Client: What is there to learn from this antibody Fv, starting with how it sits on Rof, a transcriptional antiterminator from Gammaproteobacteria?

Target: MTDYTPIDCGLHSEYELAIMHGDMLRLEWHDESCQPHIEPVKPLDLQAHNSEEFLLVETREGEKLQIRLDRIVHKETI

Starting design: VH: QVQLLQSGAELVRPGSSVKISCKASGYDFTSRAMHWVKQRPGQGLEWIGQINPNKGNTHYNGNFRDKATLTADKSSSTAYMHLSSLTSEDSAVYFCARSEPGYSYFAYWGQGTLVTVSA VL: DIQMTQSPASLSVSVGETVTITCRASENIYGFLIWYQQKQGKSPQLLVYAASYLADGVPSRFSGSGSGTQYSLKINSLQSEDFGSYYCQHTVQLPDTFGAGTKLEIK

This is the structural model for those sequences.
């Protein structure tokens, strides 16, 4: 597990716009065990907890995931 | 240990129906979508549809919408696929497969169920 | 629906050779390309996900590559246990369409 590092304000705004537009993203992230994940997701919301920020997403299968923003290593609009 | 155990082979007549089961063990059955795949020789693998066992909601390949019906029984951790109005085109091996959250692939597959439709 | 065109349909090769199998998607699949290996009478087994990531336990002689609409699976120094069928699949959106398969046989 790693300490949270806040993301750049510009990148935060890109997530806000993706949520507003209903975009689908190719998202790459590492989980708490540092395993890579790559999924097509729809970002639904940005959430804060204990000074950490998370992206709430929905997979193509309809499952919801919560991903800490600093663990996201790549995003691309589909 | 995750296991998907399917029901046995079926030999059936044209026009009849069949119900294939897929019993899950080694994980929380309601936590993951279950997918179904058809395999005919020479045509490759075809995705049939998925079911989310928690609420029972489904998504079908359009080619199978009038052929396949997916259900799930949470109490027995078993997914089912009903195939109706069988023809020789339905002769195939049918697999269930489990998705992984955070990944876009099927990591676990049932052993397959052979359905033979014979006049 | 996104169509996957896989080639070749079959290949006859000797142990120790290097083989390449290809998949073309009818539209961009953004690297959501999966490779499975299937032995006769068995279920498909995950080999590669996200075009290039090897599943746990897969030998390093396997490699996946590609982007956009063009993807490849390469097997260096083929071993006897590698004979069987190989399938690609996209998972960018439902339905998750498969290629027609490649049968890898001993020469």
């Amino acid at each position: 597990m790693t300490d949270y590092t806040p993301i750049d304000c510009g990148l935060h705004s890109e997530y806000e716009l993706a949520i507003m537009h209903g975009d689908m993203l190719r998202l790459e992230w590492h989980d708490e065990s540092c395993q890579p994940h790559i999924e097509p997701v729809k970002p639904l919301d940005l959430q804060a907890h204990n000074s950490e920020e998370f992206l709430l997403v929905e997979t193509r299968e309809g499952e919801k995931l919560q991903i800490r923003l600093d663990r996201i290593v790549h995003k691309e609009t589909i | 240990q995750v296991q998907l155990l399917q029901s046995g082979a079926e030999l059936v007549r044209p026009g009849s129906s069949v119900k294939i089961s897929c019993k899950a063990s080694g994980y929380d059955f309601t936590s993951r979508a279950m997918h179904w795949v058809k395999q005919r020789p020479g045509q490759g693998l075809e995705w049939i549809g998925q079911i989310n066992p928690n609420k029972g909601n489904t998504h079908y390949n359009g080619n199978f919408r009038d052929k396949a019906t997916l259900t799930a029984d949470k109490s027995s951790s078993t997914a089912y696929m009903h195939l109706s109005s069988l023809t020789s085109e339905d002769s195939a091996v049918y697999f269930c497969a489990r998705s992984e959250p955070g990944y876009s692939y099927f990591a676990y597959w049932g052993q397959g169920t052979l359905v033979t439709v014979s006049a | 629906d996104i169509q996957m065109t896989q080639s070749p349909a079959s290949l006859s090769v000797s142990v120790g050779e290097t083989v390449t199998i290809t998949c073309r998607a009818s539209e961009n699949i953004y690297g959501f390309l999966i490779w499975y290996q299937q032995k006769q009478g068995k279920s498909p087994q995950l080999l590669v996900y996200a075009a290039s990531y090897l599943a746990d336990g897969v030998p390093s002689r396997f490699s996946g590559s590609g982007s956009g609409t063009q993807y490849s699976l390469k097997i260096n120094s083929l071993q006897s246990e590698d004979f069987g069928s190989y399938y690609c699949q996209h998972t960018v959106q439902l339905p998750d369409t498969f290629g027609a398969g490649t049968k890898l046989e001993i020469k």

Consultant: All structures and binding verdicts here are computed, and none is backed by experiment. Numbering is sequential along each chain; antibody residues carry VH or VL, and unlabelled ones are Rof's.

VH His35, Gln50, Asn52 and Ser99 hydrogen-bond to Glu61 in a Rof loop, while VL Asp96 pairs with neighboring Arg60. VH Gly102 and Tyr103, in CDR-H3, lie along the strand from Pro36 to Pro40, which VL Phe32 also covers. Each trial is compared with the baseline, the best design so far, and only improvements carry forward.

Client: What does VH Pro101→Lys do?

Consultant: It is predicted to be neutral. Proline only grazes His37 and Glu39, and lysine grazes His37 and Glu63 without forming a salt bridge.

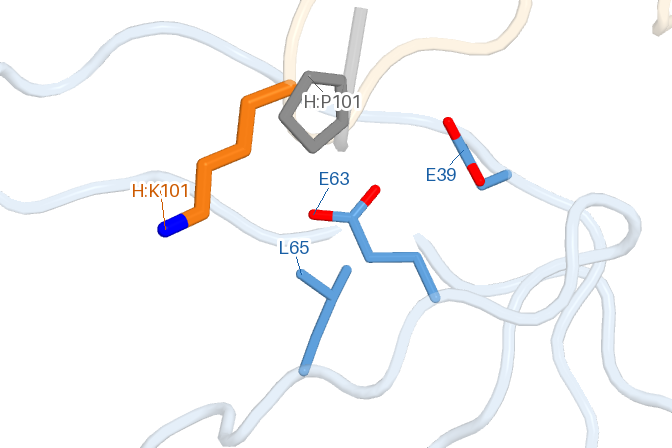
VH Pro101→Lys near Glu39 and Glu63, with the old side chain gray, the new one orange and Rof residues blue. These views use one predicted model apiece and draw its polar contacts as dashes; the text counts only contacts that most of the models share.

Client: And VL Tyr53→Arg?

Consultant: Predicted binding is stronger, making this the baseline. The CDR-L2 tyrosine rests on Pro36 and Ile38. Arginine keeps the Ile38 contact and reaches Glu28, and that salt bridge probably explains the gain.

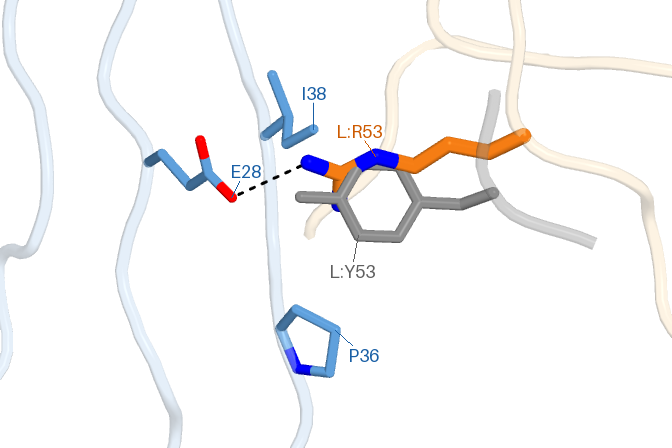
VL Tyr53→Arg with Glu28, Pro36 and Ile38.

Client: How about VH Arg32→Gly + VH Ser99→Glu + VH Pro101→Leu + VL Tyr30→Trp?

Consultant: The set comes out behind in the prediction. VH Leu101 picks up Gln35 and VL Trp30 adds Glu76, but glycine forfeits the salt bridge to Glu63. VH Glu99 pairs with Arg60 yet puts negative charge beside Glu61, which loses its hydrogen bond to VH His35. Those costs may outweigh the new contacts.

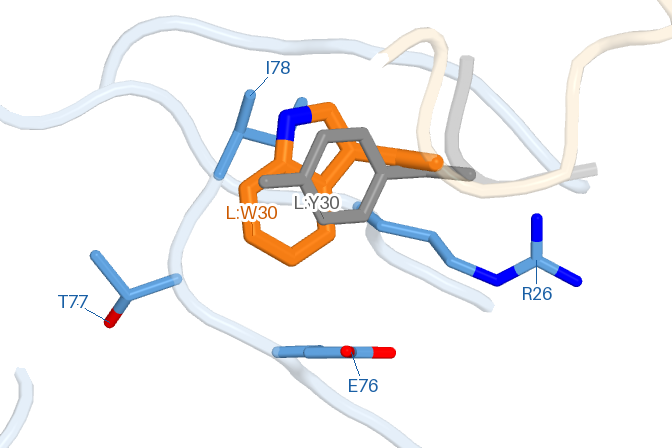
VL Tyr30→Trp with Arg26, Glu76 and Ile78.

Client: What of VH Arg32→Tyr + VH Gly102→Asn + VH Tyr103→Val + VL Tyr30→Asp?

Consultant: Predicted affinity falls sharply. The Glu63 salt bridge goes, as does the VL backbone hydrogen bond to Arg26. The CDR-H3 pair gives up its hydrogen bonds along the strand and touches only His37. With so much lost together, no single swap can be blamed.

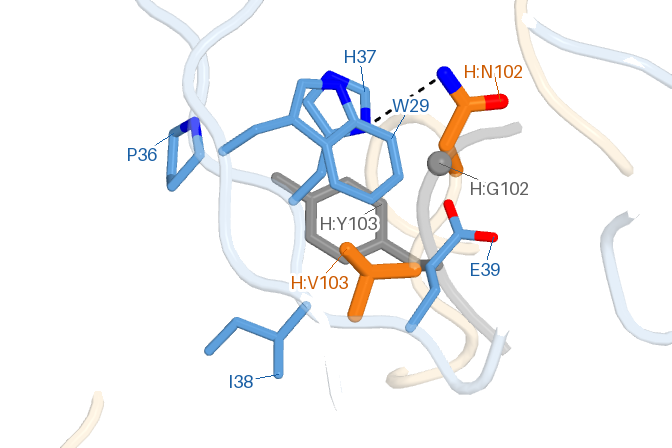
VH Gly102→Asn + VH Tyr103→Val beside Pro36, His37, Ile38 and Glu39.

Client: Where does VH Ser104→Thr + VL Leu94→Phe land?

Consultant: It comes out ahead in the prediction and becomes the baseline. Threonine trades a backbone hydrogen bond to Arg60 for packing against Pro40 and Arg60. In CDR-L3, phenylalanine lies against Arg60, which leucine only brushes in the preceding baseline. Snugger packing around that arginine may be the benefit, though VH Arg32 also gains a salt bridge to Glu61.

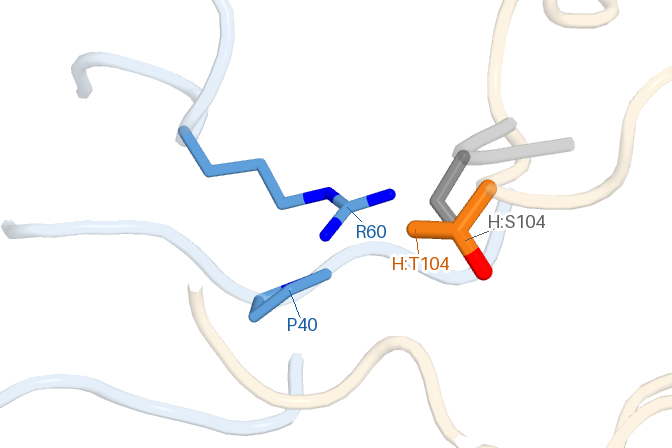
VH Ser104→Thr with Pro40 and Arg60.

Client: What happens with VH Tyr103→Phe?

Consultant: Predicted binding is about unchanged. The hydrogen bond to the Pro36 backbone disappears, but the ring still covers Pro36, His37 and Ile38, so the hydroxyl seems dispensable.

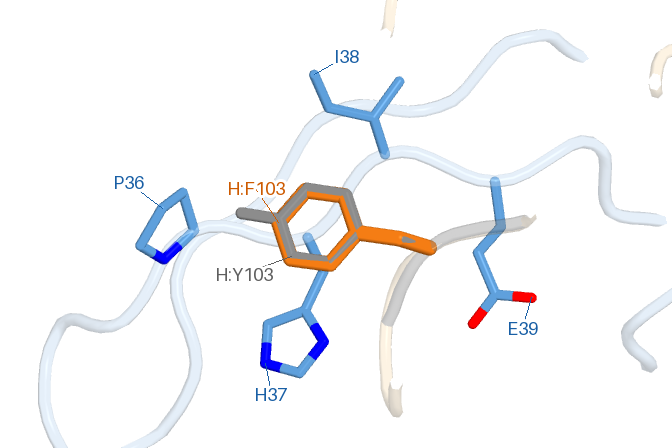
VH Tyr103→Phe against Pro36, His37 and Ile38.

Client: And VH Ser99→Leu + VH Tyr103→Phe?

Consultant: The pair is predicted to be neutral. Leucine replaces a hydrogen bond to Glu61 with packing, and phenylalanine holds Pro36 and His37. VH Arg32 and Asn52 also let go of Glu61, so the contacts don't explain the lack of a penalty.

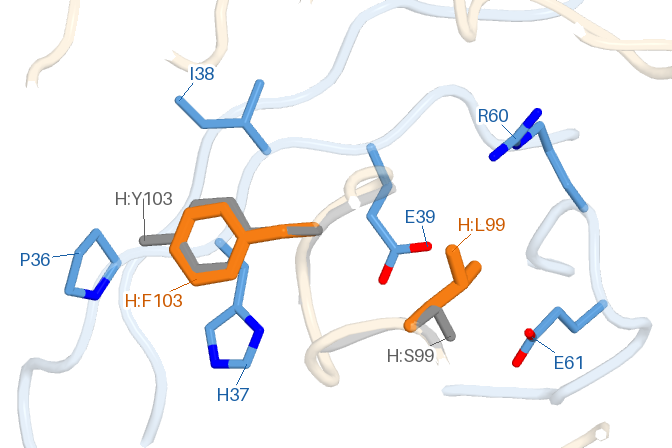
VH Ser99→Leu + VH Tyr103→Phe with Pro36, His37, Ile38 and Glu61.

Client: What about VH Pro101→Lys + VH Tyr103→Phe + VL Tyr30→His + VL Gly31→Asp?

Consultant: Predicted affinity rises, and all four swaps enter the baseline. In CDR-L1, histidine keeps the contacts with Arg26 and Ile78 and hydrogen-bonds to Glu76, which tyrosine merely leans on. Aspartate brings an opposite charge near Arg26, though with little contact. VH Lys101 still skims His37, and VH Phe103 keeps the ring packing. Each VH swap is neutral alone in earlier trials, which points toward the VL pair without proving it.

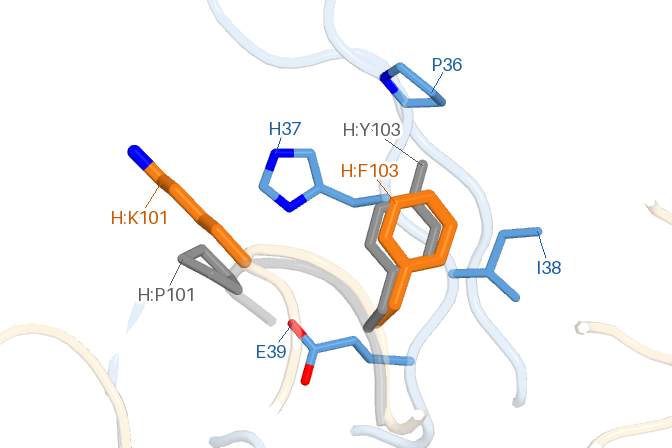
VH Pro101→Lys + VH Tyr103→Phe beside Pro36, His37, Ile38 and Glu39.

Client: How does VH Asn52→Ile + VH Thr104→Ile + VL Asp31→Gly + VL Phe94→Asn fare?

Consultant: Predicted binding is much weaker. VH Ile52 cannot hydrogen-bond to the Glu61 backbone, and VL Gly31 loses the light touch on Arg26. VH Ile104 shifts from Arg60 toward Glu39, while VL Asn94 hardly reaches Arg60. Uncovering that arginine plausibly contributes.

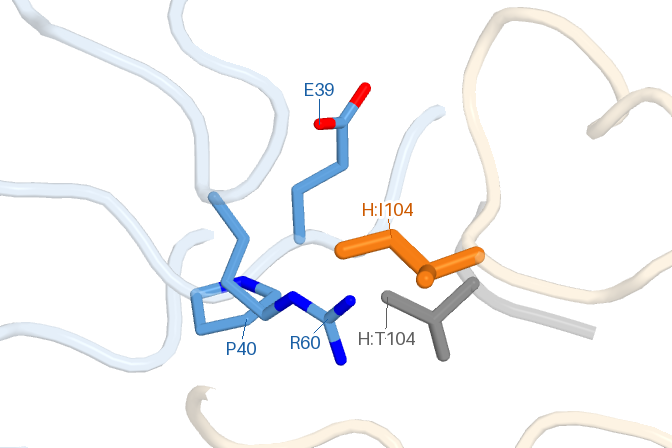
VH Thr104→Ile with Glu39, Pro40 and Arg60.

Client: And VH His35→Lys + VH Lys101→Ser + VL Phe32→His + VL Phe94→Tyr?

Consultant: This is predicted to be strongly deleterious, despite a salt bridge from VH Lys35 to Glu61 and a hydrogen bond from VL Tyr94 to the Arg60 backbone. VL His32 loses Ile38, VH Ser101 has no lasting contact, and VH Thr104 leaves Arg60. New polar bonds apparently fail to make up for lost packing.

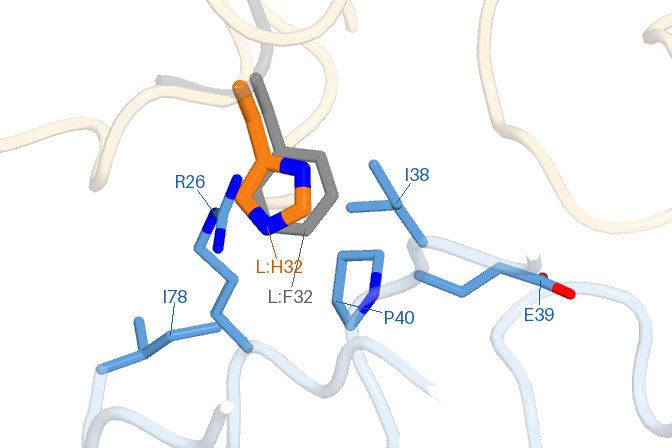
VL Phe32→His with Arg26, Ile38, Glu39 and Pro40.

Client: What follows from VH Phe103→Asn + VL Phe32→Gly?

Consultant: The design comes out far behind in the prediction. The two rings together cover Pro36 through Pro40. Asparagine offers only a hydrogen bond to the Ile38 backbone, and glycine scarcely meets Arg26, so stripping that strand of its cover is the likely cause.

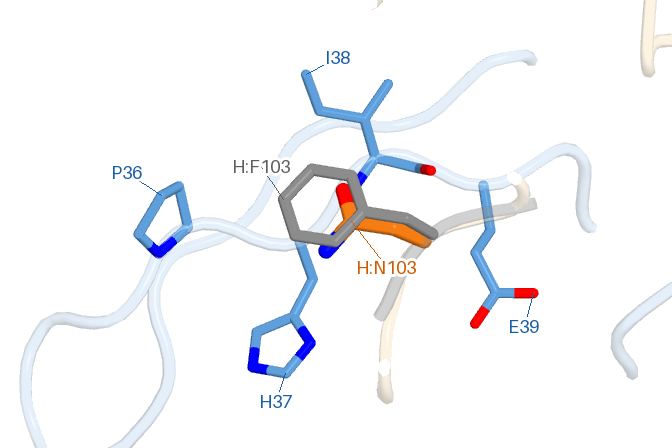
VH Phe103→Asn beside Pro36, His37 and Ile38.

Client: How about VH Tyr105→Phe + VL Phe94→Leu?

Consultant: Predicted affinity holds level. Neither ring at VH 105 makes a lasting contact, and leucine here packs against Arg60 as phenylalanine does. VL 94 seems not to need a ring.

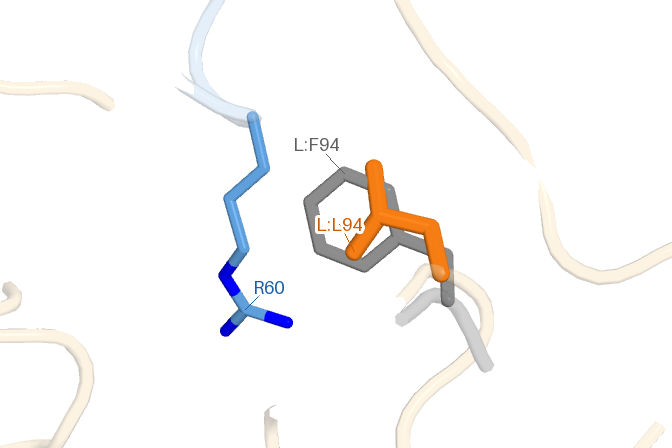
VL Phe94→Leu with Arg60.

Client: What does VL Asp96→Trp do?

Consultant: It is predicted to be neutral, even though the salt bridge to Arg60 goes. Tryptophan settles against Glu61 and the VL Val92 backbone hydrogen-bonds to Arg60, which may compensate.

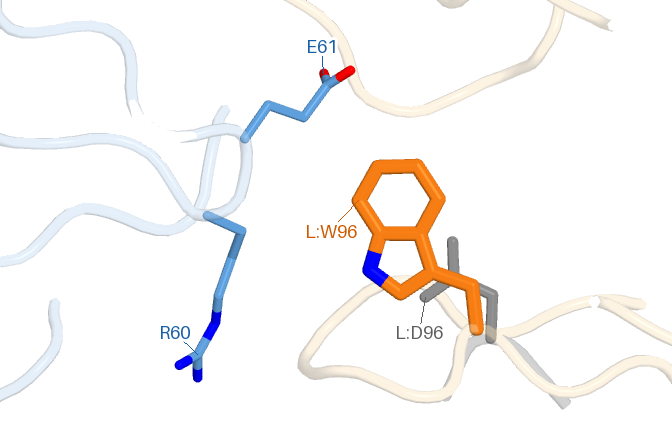
VL Asp96→Trp with Arg60 and Glu61.

Client: And VH Gly102→Tyr?

Consultant: Predicted binding is weaker. Tyrosine keeps the backbone hydrogen bond with Ile38 and adds packing on Gln35 and His37. But VH Arg32 loses Glu63, and VH Ala33 and His35 lose their hydrogen bonds to Glu61. The added bulk may shift VH off that loop.

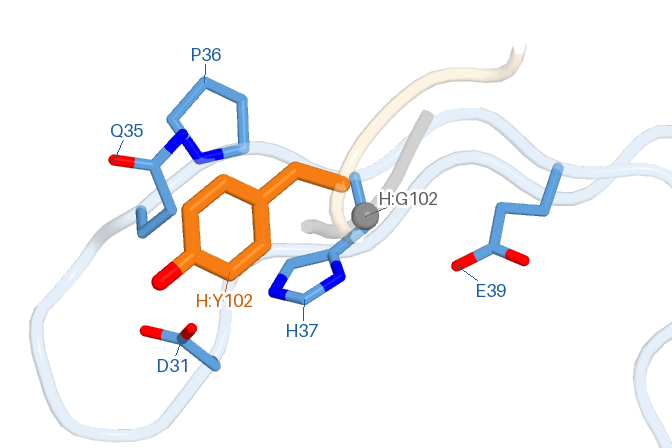
VH Gly102→Tyr near Gln35 and His37.

Client: What about VH Phe103→Val + VL Phe32→Leu?

Consultant: Predicted affinity falls. Valine loses Pro36 and His37 and only skims Ile38 and Glu39, while leucine holds just Arg26 and Pro40. Being hydrophobic appears insufficient without the breadth of the rings.

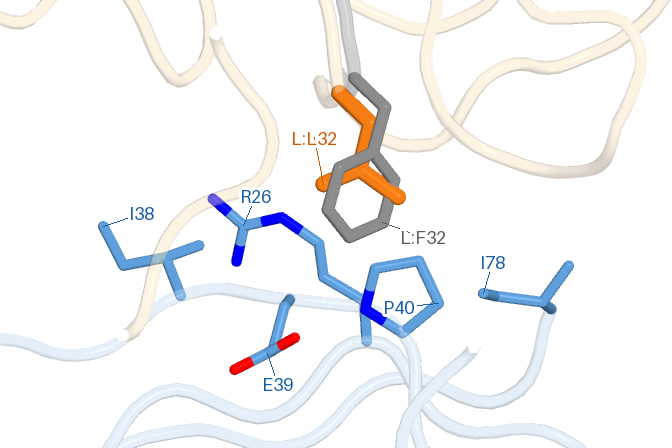
VL Phe32→Leu with Arg26, Ile38, Glu39 and Pro40.

Client: How does VH Ser99→Ala fare?

Consultant: The prediction is essentially unchanged. Alanine cannot hydrogen-bond to Glu61, but that glutamate has other partners, which may make the serine redundant.

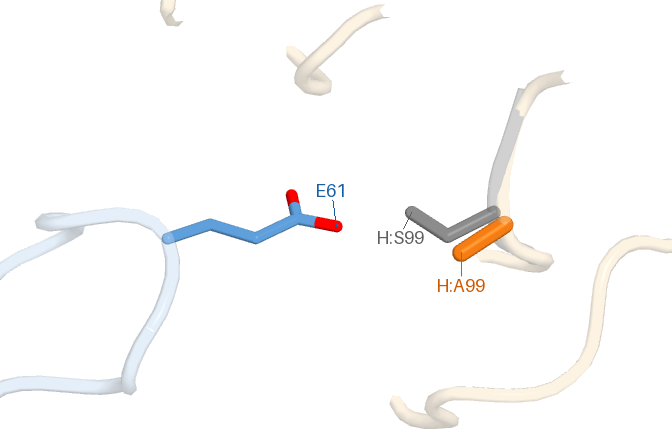
VH Ser99→Ala with Glu61.

Client: And VH Ser99→Asn + VH Gly102→Arg + VH Phe103→Tyr + VL Arg53→Ser?

Consultant: The combination is predicted to be deleterious. Asparagine keeps the Glu61 hydrogen bond, arginine adds contacts from Gln35 to His37, and tyrosine holds Pro36 and Ile38. However, VL Ser53 gives up the Glu28 salt bridge, and VH Ala33 and His35 again lose their bonds to Glu61. Either loss could be responsible.

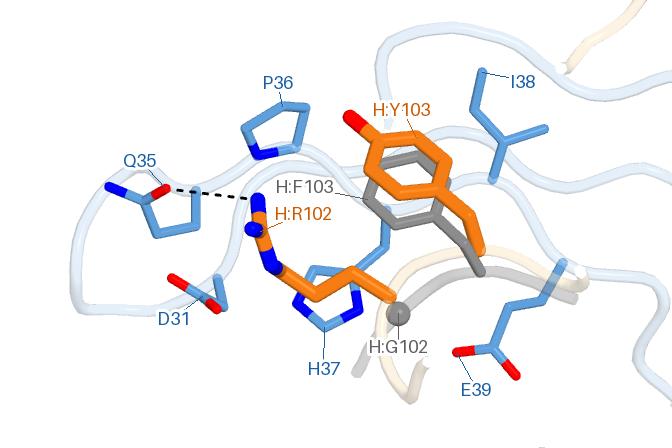
VH Gly102→Arg + VH Phe103→Tyr with Gln35, Pro36, His37 and Ile38.

Client: What does VL Thr91→Ser do?

Consultant: It makes no real difference to predicted binding. The hydrogen bond to Arg60 comes from the antibody's backbone, and serine preserves it.

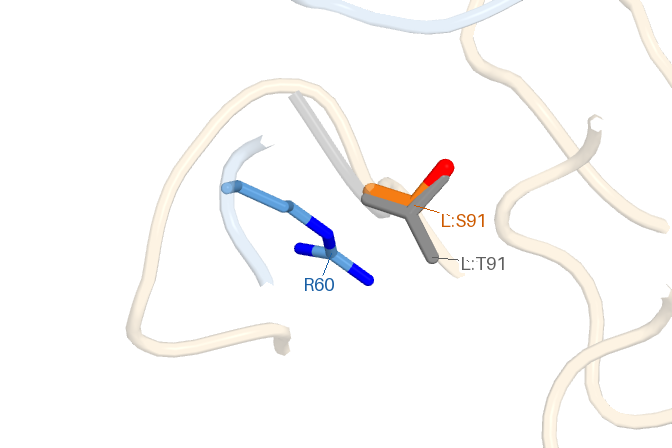
VL Thr91→Ser with Arg60.

Client: Which design is best overall?

Consultant: The baseline carrying VH Pro101→Lys + VH Tyr103→Phe + VH Ser104→Thr + VL Tyr30→His + VL Gly31→Asp + VL Tyr53→Arg + VL Leu94→Phe. Its predicted binding is far stronger than the starting design's, with a confidently modelled interface.

Final design: VH: QVQLLQSGAELVRPGSSVKISCKASGYDFTSRAMHWVKQRPGQGLEWIGQINPNKGNTHYNGNFRDKATLTADKSSSTAYMHLSSLTSEDSAVYFCARSEKGFTYFAYWGQGTLVTVSA VL: DIQMTQSPASLSVSVGETVTITCRASENIHDFLIWYQQKQGKSPQLLVYAASRLADGVPSRFSGSGSGTQYSLKINSLQSEDFGSYYCQHTVQFPDTFGAGTKLEIK

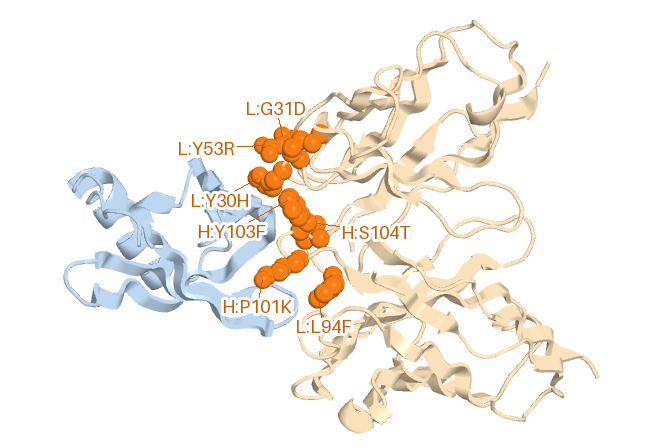
The final complex, with Rof pale blue, the antibody pale orange and side chains that differ from the start as orange spheres.

Client: So what does Rof want from a binder?

Consultant: The predictions favor broad aromatic rings at VH 103 and VL 32 over the Pro36 to Pro40 strand, with glycine at VH 102 bonding backbone to backbone. They favor arginines facing Rof's acidic residues: VL 53 for Glu28, and VH 32 for Glu39, Glu61 and Glu63. Around Arg60 they favor packing from threonine at VH 104 and phenylalanine or leucine at VL 94. VH His35 and Asn52 hold Glu61, and VL His30 suits Glu76, though none is tested alone.

VH 99 accepts alanine or leucine, VH 101 lysine, VL 91 serine and VL 96 tryptophan. The predictions argue against bulk at VH 102, shrinking both key rings and, less certainly, placing an acid beside Glu61. Above all, they disfavor adding a contact at the expense of the existing hold on the strand and the loop.